Researcher: The target is the universal stress protein UspA from Anaerolineae, possibly just one domain of it.

Target sequence: MIHHVLVPLDGSQLAEKALPIARQVVRSGGEITLLTVVHSPAPLINIDPDEPIHVGDDAEYVQARVENAREYLEHTGKNLQLNGYDVHLEIAGGDPADAIIKASEEMHVGLIVMSTHGRSGLSRVLFGSITLKVLEASSIPVLVVPNREREEVKQPATAPDLGPDLAT

Starting binder sequence: MREKLQKAIALAMSYWDNGEIVDDIYPDENSRIFTYEKDGYVYLQLDFKMDDGIILYLIPRRPKPQ

Computed backbone of the complex, before any changes:
């Protein structure tokens, strides 16, 4: 029986498709960790010698993104809490796949539930690059929820798949 | 659907935890479980079909024994 699940979220409706599945998989009153990974604005770092130095510009930008992520997770997690789950909110930086794996280990989760752009077939499953990296590196089982837009093509029997890029 | 999904995951993880090799079985109308090897790893895969036609995938793996 799964007592604790981790659900990576990025604010998109695609990522949120994992939430109904996580609720079905975790035990009643179980633990759900919601994780958002914030991106670094490193390419935006610039120092203009003729203008006042913007002390902490990157820090303020990152802090604003962290606060936006916190507000998002609190809002999203409230519905789960009202349904009786023990909700943990986590915010991480850096590479999304590494952050997901690290958080899942630190929180001692039994299952990672993540949504992705994906295509299913009897011989092979294709996923977005973040999901694939997590699948290949995680020692914790991963339950993958593919995009509903693929339900018209139950198997890739005839048409080439030129679907969109990565699920994140 | 919740009960069926939880039972399917429990069954797949039971095969996995026992190190069993599974030759493409369909334990119920929603579930397919099979084992395969790739790149030095053994995988056990559960495909679970939801009522709306979406297929969920559970894919634990371990290094292949010597």

Modeller: All structures here are computed rather than measured, as is every verdict on whether a mutation helps, harms or preserves binding.

Researcher: What does Arg32 to Phe do? This arginine, on the binder's first strand, has no lasting contact with the target.

Modeller: The variant ranks worse than the starting design, our template. Phenylalanine finds no steady partner either, so the contacts don't explain the drop.

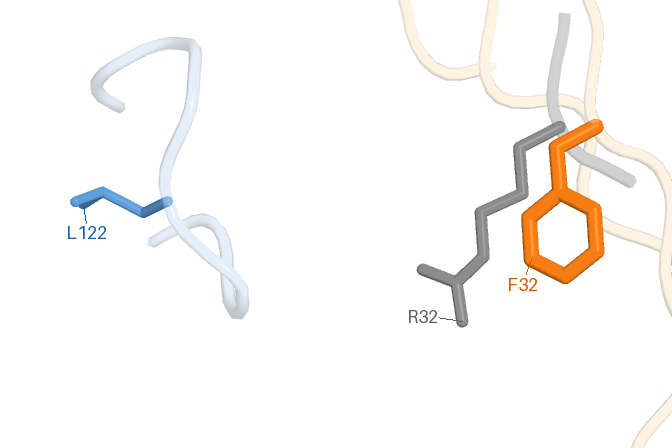
Arg32 to Phe near target Leu122, with the old side chain gray, the new one orange and target residues blue. Here and below, any dashes link polar atoms that lie close in one sampled model; the description keeps to bonds found in a majority of the models.

Researcher: What about Leu5 to Trp, Asp52 to Tyr and Arg61 to His? Leu5, in the binder's helix, rests on target Val25, and loop residue Asp52 grazes target Arg148. Arg61, on the third strand, lies against target Glu136 and hydrogen-bonds to its backbone.

Modeller: Predicted binding is far weaker. No reliable pose emerges, so the new contacts are unknown. Tryptophan may crowd the helix contact, and histidine may lack arginine's reach, but the mutations can't be separated.

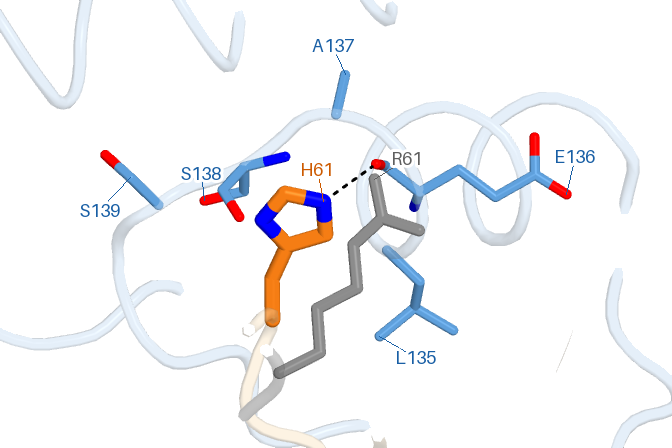
Arg61 to His beside target residues Leu135 through Ser139.

Researcher: And Leu5 to Ala, Gln45 to Phe and Leu58 to Val? Leu5 meets target Val25, Gln45 on the second strand has no steady partner, and Leu58 on the third packs against target Leu143.

Modeller: This is much less likely to bind, by the model. The binder shifts, and Ala5 loses its contact. Phe45 reaches target Pro160, while Val58 meets target Leu135 and pairs with the Val142 backbone. Shrinking both leucines plausibly removes too much hydrophobic packing for those gains to repay.

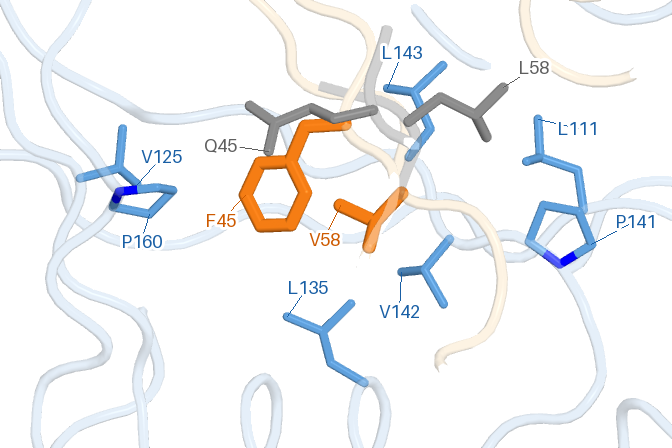
Leu58 to Val and Gln45 to Phe, with target residues including Leu135, Val142, Leu143 and Pro160.

Researcher: Take Arg2 to Lys, Ile54 to Leu and Arg61 to Lys. The helix's Arg2 lies on target Gln24 and hydrogen-bonds to the Gln24 and Val26 backbones. Third-strand Ile54 covers target Pro146, and Arg61 holds target Glu136.

Modeller: The predicted effect is negative. In a shifted pose, Lys2 keeps only the packing, Leu54 skims the surface and Lys61 has no steady contact, though binder Lys38 gains a salt bridge to target Glu136. Lysine preserves charge but lacks arginine's broad hydrogen-bonding group, which may matter here.

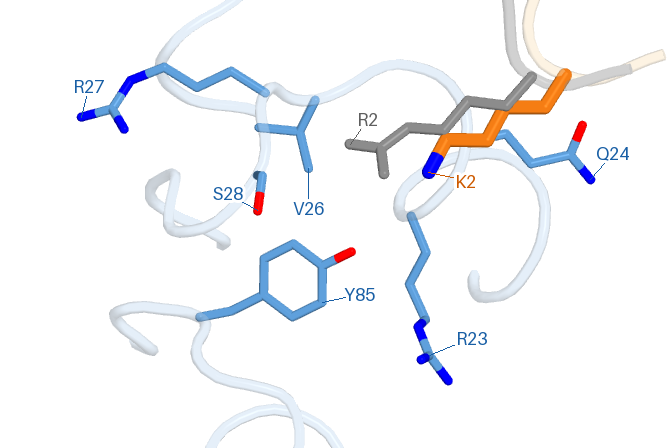
Arg2 to Lys, with target residues including Arg23, Gln24 and Val26.

Researcher: What of Leu58 to Ala alone, at the contact with target Leu143?

Modeller: It ranks far worse. Ala58 makes a backbone hydrogen bond with target Val142, but the binder moves: Leu56 leaves target Ile21 and Val145, and Tyr57 loses its backbone bond to target Val144. Leucine's packing seems to hold the whole strand in place.

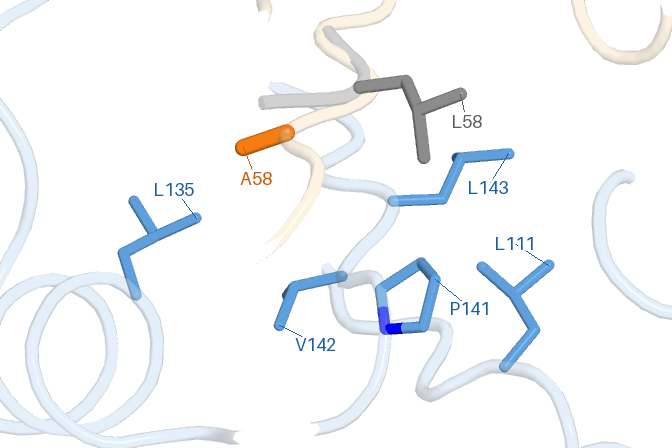
Leu58 to Ala, with target residues including Pro141, Val142 and Leu143.

Researcher: How about Arg32 to Tyr, Ile54 to Leu and Tyr57 to Ser? Arg32 has no stable partner, and Ile54 sits on target Pro146. Third-strand Tyr57 covers target Val125, Phe127 and Pro146 and pairs with the Val144 backbone.

Modeller: Binding is predicted to be weaker. Tyr32 stays unengaged and Leu54 keeps the proline contact. Ser57 retains the backbone bond but loses the ring's packing. That is a plausible cause, although an aromatic residue at 32 has already hurt on its own.

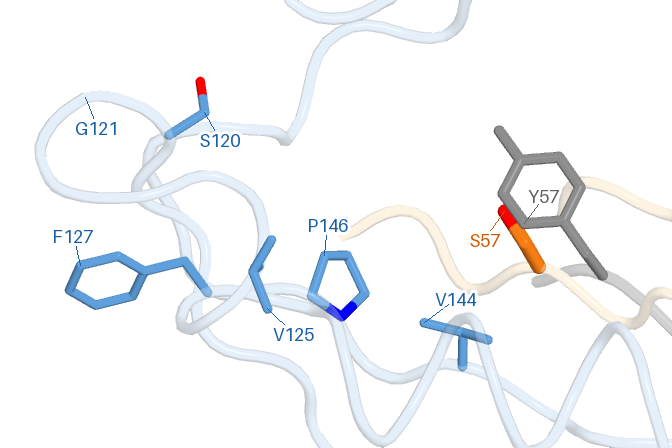
Tyr57 to Ser, with target residues including Val125, Phe127, Val144 and Pro146.

Researcher: What happens with Met13 to Leu? The methionine sits in the helix, against target Pro141.

Modeller: The design is more likely to bind, by the model, and becomes the template. Leu13 keeps the proline contact, and binder Gln6 adds a hydrogen bond to the backbone of target Val26. Leucine is less flexible than methionine and may seat the helix more firmly.

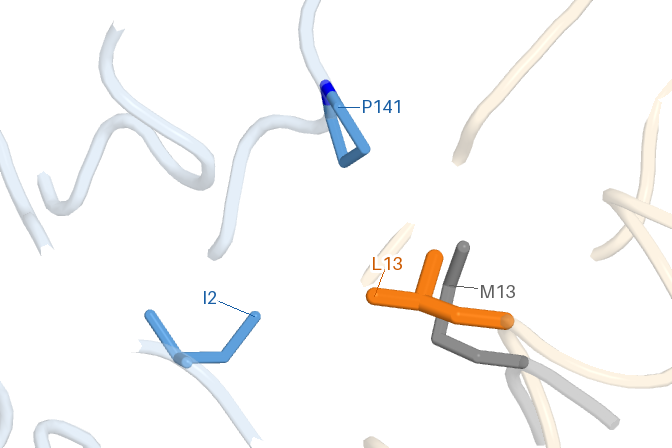
Met13 to Leu beside target Ile2 and Pro141.

Researcher: And Leu13 to Arg, at that same contact with target Pro141?

Modeller: The predicted effect is strongly negative. Arg13 only brushes the proline, the pose changes, and binder Gln6 loses its contacts with target Val25 and Val26. A long, charged side chain probably suits this nonpolar spot poorly.

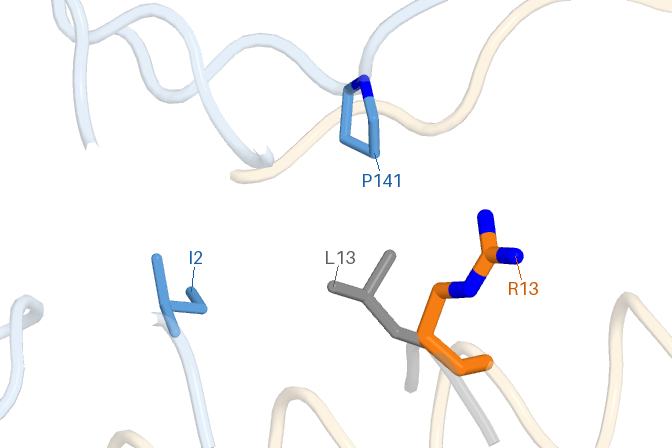
Leu13 to Arg beside target Ile2 and Pro141.

Researcher: Consider Ile25 to Lys and Tyr26 to Arg in a binder loop, with Lys38 to Glu on the first strand. None of the old residues touches the target consistently.

Modeller: Predicted binding is stronger, and the template takes all three. The loop residues remain unengaged, while Glu38 forms a salt bridge with target Arg124. Reversing that charge may explain the gain, but a more polar loop could also contribute.

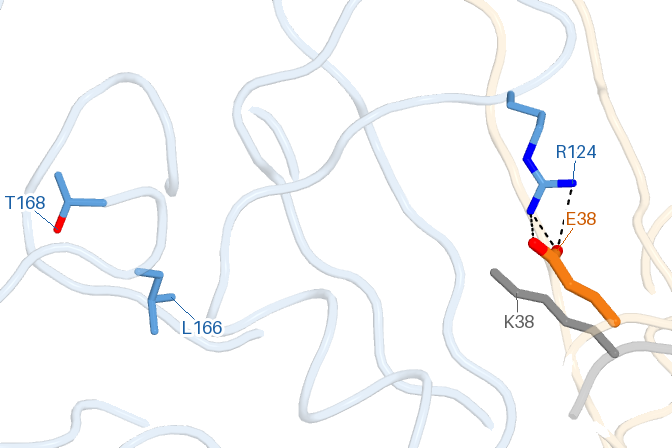
Lys38 to Glu, with target Arg124, Leu166 and Thr168.

Researcher: What about Arg2 to Lys, Leu56 to Ile and Leu58 to Gln? Arg2 now bonds to the backbone of target Arg23, Gln24 and Val26. On the third strand, Leu56 contacts target Ile21, Leu143 and Val145, and Leu58 contacts target Pro141 and Leu143.

Modeller: The variant is predicted to bind much more weakly. Lys2 loses the hydrogen bonds, and the strand slips. Ile56 now faces target Phe127 and Pro146 and pairs with Val144, while Gln58 meets target Leu135 and pairs with Val142. The leucines probably help set the strand's alignment.

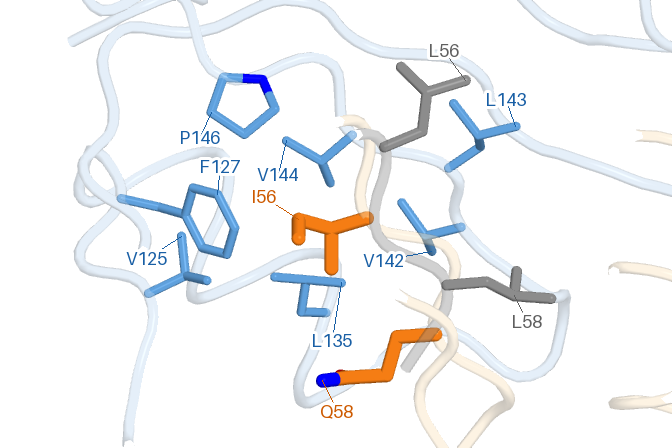
Leu56 to Ile and Leu58 to Gln, with target residues including Phe127, Leu135, Val142 and Val144.

Researcher: Suppose we combine Arg2 to Lys, Tyr36 to Arg and Arg61 to Tyr. Arg2 binds the backbone around target Gln24, first-strand Tyr36 has no steady partner, and Arg61 holds target Glu136.

Modeller: That ranks far below the template. The binder shifts, with Lys2 merely resting on target Gln24, Arg36 unengaged and Tyr61 skimming target Ser139 to Pro141. Losing the original arginines' hydrogen bonds is a likely cause, though neither is replaced alone.

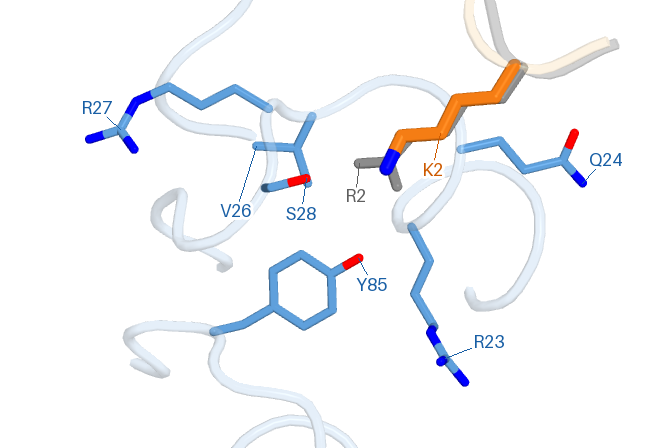
Arg2 to Lys, with target residues including Arg23, Gln24 and Val26.

Researcher: And Leu13 to Gln, Ile55 to Leu and Leu56 to Phe? Leu13 lies on target Pro141, third-strand Ile55 grazes target Val144 and Pro146, and Leu56 packs against target Ile21, Leu143 and Val145.

Modeller: By the model, binding is far less likely. Gln13 hardly reaches the proline, and the strand slips again. Leu55 takes over target Ile21 and Val145, while Phe56 moves toward target Phe127 and Pro146 and takes the Val144 backbone bond from Tyr57. The ring may not fit leucine's site, and polarity at 13 may add to the cost.

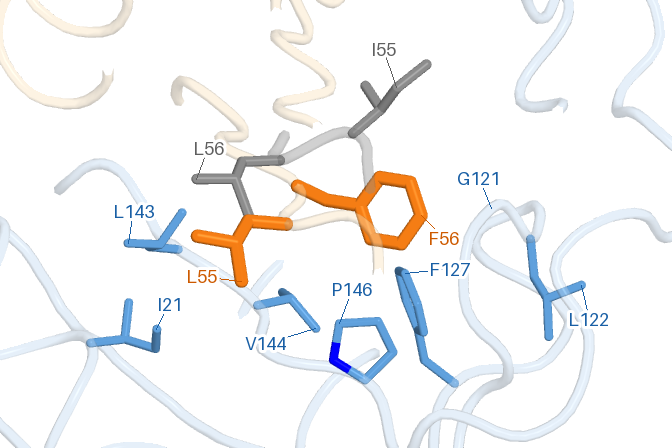
Leu56 to Phe and Ile55 to Leu, with target residues including Ile21, Phe127, Val144 and Pro146.

Researcher: How do Gln6 to Asn, Ile9 to Arg and Gly53 to Thr fare? The helix's Gln6 and Ile9 both lean on target Val25, and Gln6 bonds to the backbone on either side of it. Gly53, on the third strand, has no steady contact.

Modeller: Predicted binding falls sharply. In an altered pose, Asn6 loses touch, Arg9 lies on target Ile2 and Thr53 brushes target Val145. Asparagine may be too short for the hydrogen bonds, and arginine too polar for the valine.

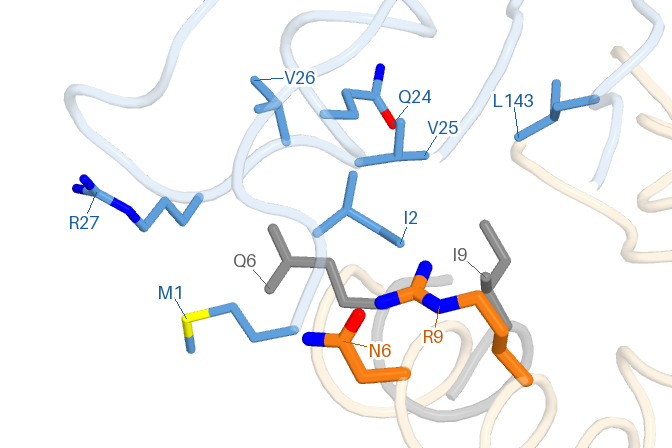
Gln6 to Asn and Ile9 to Arg, with target residues including Ile2, Gln24, Val25 and Val26.

Researcher: What of Glu38 to Phe, Ile55 to Thr and Leu58 to Phe? Glu38 pairs with target Arg124, Ile55 skims target Val144 and Pro146, and Leu58 covers target Pro141 and Leu143.

Modeller: The variant ranks much worse. The salt bridge goes, and Thr55 stays marginal. Phe58 adds target Leu111 to its partners, but binder Gln6, Leu13 and Leu56 lose packing. The larger ring may be prying its neighbours off the target, though it isn't tested alone.

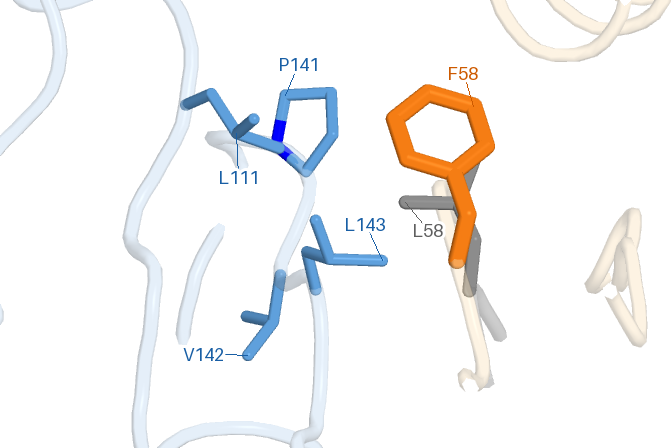
Leu58 to Phe among target Leu111, Pro141, Val142 and Leu143.

Researcher: Does Asp23 to Pro matter? It is in a binder loop, with no lasting target contact.

Modeller: Predicted binding is essentially unchanged, and the template stays. Proline makes no steady contact either, and the loop apparently tolerates its rigidity.

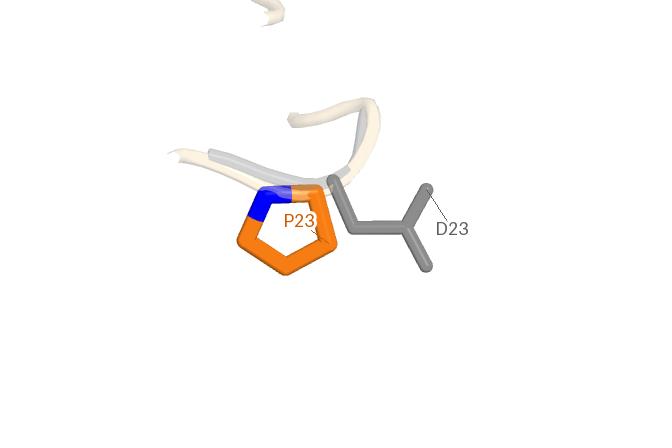
Asp23 to Pro, with no target residue near enough to be drawn.

Researcher: And Ile59 to Val? In the template, this third-strand residue only lightly touches target Phe127, Leu135 and Val142.

Modeller: The predicted effect is large and negative. Val59 just grazes target Pro141, while binder Gln6 comes off target Val25 and Leu56 off target Leu143. Isoleucine's extra carbon may help position the binder, although such light contacts don't fully explain the size of the drop.

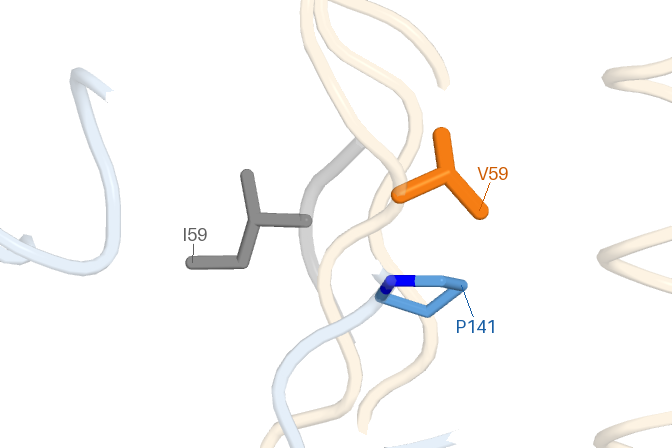
Ile59 to Val near target Pro141, with the old binder overlaid on the new pose.

Researcher: What about Trp16 to His in the helix, with Ile54 to Leu and Pro60 to Gly on the third strand? Ile54 now just brushes target Pro146, and the others have no steady partner.

Modeller: This is predicted to bind more tightly and becomes the template. His16 stays unengaged, Leu54 settles on target Pro146 and Gly60 grazes target Pro141. Binder Ile59 gains packing with target Leu135 and a backbone bond to Val142, and binder Arg32 reaches target Leu166, though Leu56 and Leu58 shed some packing. Removing proline may free the strand to pair further. No mutation is isolated, however, and Leu54 also appears in variants that rank worse.

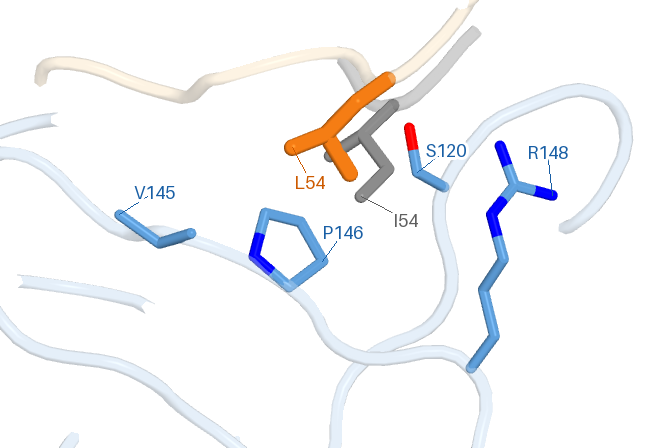
Ile54 to Leu, with target Ser120, Val145, Pro146 and Arg148.

Researcher: How about Asp47 to Gly, Leu58 to Asn and Ile59 to Leu? Second-strand Asp47 lies on target Leu166, and Leu58 on target Leu143. Ile59 contacts target Phe127 and Leu135 and pairs with the Val142 backbone.

Modeller: The model finds binding much less likely. It gives no dependable pose, so new contacts can't be assigned. Polar asparagine at the hydrophobic position 58 is a suspect, and glycine could also destabilize the second strand.

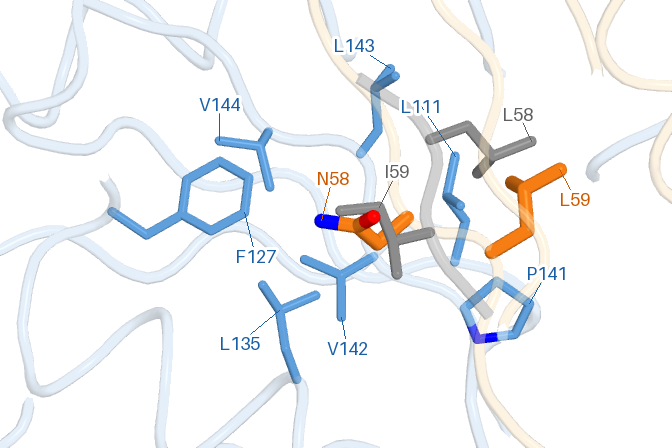
Leu58 to Asn and Ile59 to Leu, overlaid on the template's pose, with target residues including Phe127, Leu135, Val142 and Leu143.

Researcher: And Gly60 to Lys, where the glycine grazes target Pro141?

Modeller: It ranks about level with the template, which is kept. Lys60 packs against that proline, and binder Asp52 gains a salt bridge to target Arg148. The position seems to have room for a side chain, but extra contacts need not improve the prediction.

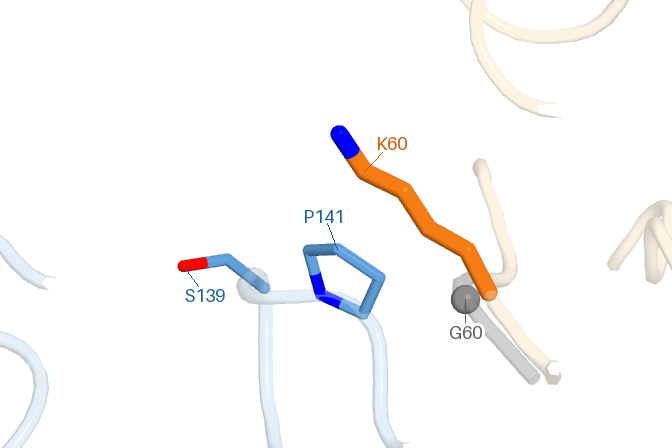
Gly60 to Lys beside target Ser139 and Pro141.

Researcher: Which design is best overall?

Modeller: The template carrying Met13 to Leu, Trp16 to His, Ile25 to Lys, Tyr26 to Arg, Lys38 to Glu, Ile54 to Leu and Pro60 to Gly. It ranks far better than the start, and its interface is predicted with confidence.

Final sequence: MREKLQKAIALALSYHDNGEIVDDKRPDENSRIFTYEEDGYVYLQLDFKMDDGLILYLIGRRPKPQ

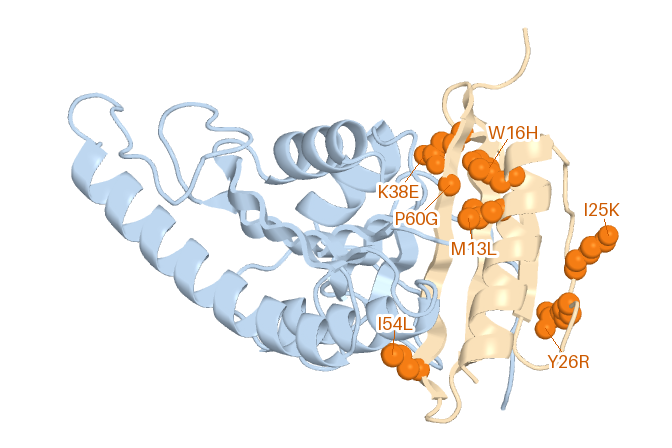
The whole final complex, with the target pale blue, the binder pale orange and side chains that differ from the start as orange spheres.

Researcher: What does this target want from a binder?

Modeller: The predictions favor a strand that pairs with the backbone of target Val144 and Val142, through binder Tyr57 and Ile59, and carries well-fitted hydrophobic side chains. Leu56 covers target Ile21 and Val145, Leu58 covers Leu143, and Leu54 covers Pro146. Tyr57 lays its ring on target Val125 and Pro146, and Ile59 meets target Phe127 and Leu135. Single mutations support Leu58 and Ile59 most directly.

On the helix, they favor aliphatic Leu5 and Ile9 against target Val25, and leucine at 13 against target Pro141. Long hydrogen-bond donors secure the edges: Arg2 and Gln6 at the backbone around target Gln24, and Arg61 at target Glu136. Binder Arg32, Phe34 and Asp47 add contacts near target Leu162 to Leu166. The case for Glu38 is less certain, since its salt bridge is not among the final design's main contacts.

The predictions argue against shrinking Leu58 or Ile59, putting arginine at 13, or placing an aromatic ring at 32. With less certainty, because the mutations come in groups, they also disfavor polar or bulky replacements for Leu56 and Leu58, lysine in place of Arg2 or Arg61, and a proline at 60 that may interrupt the strand pairing.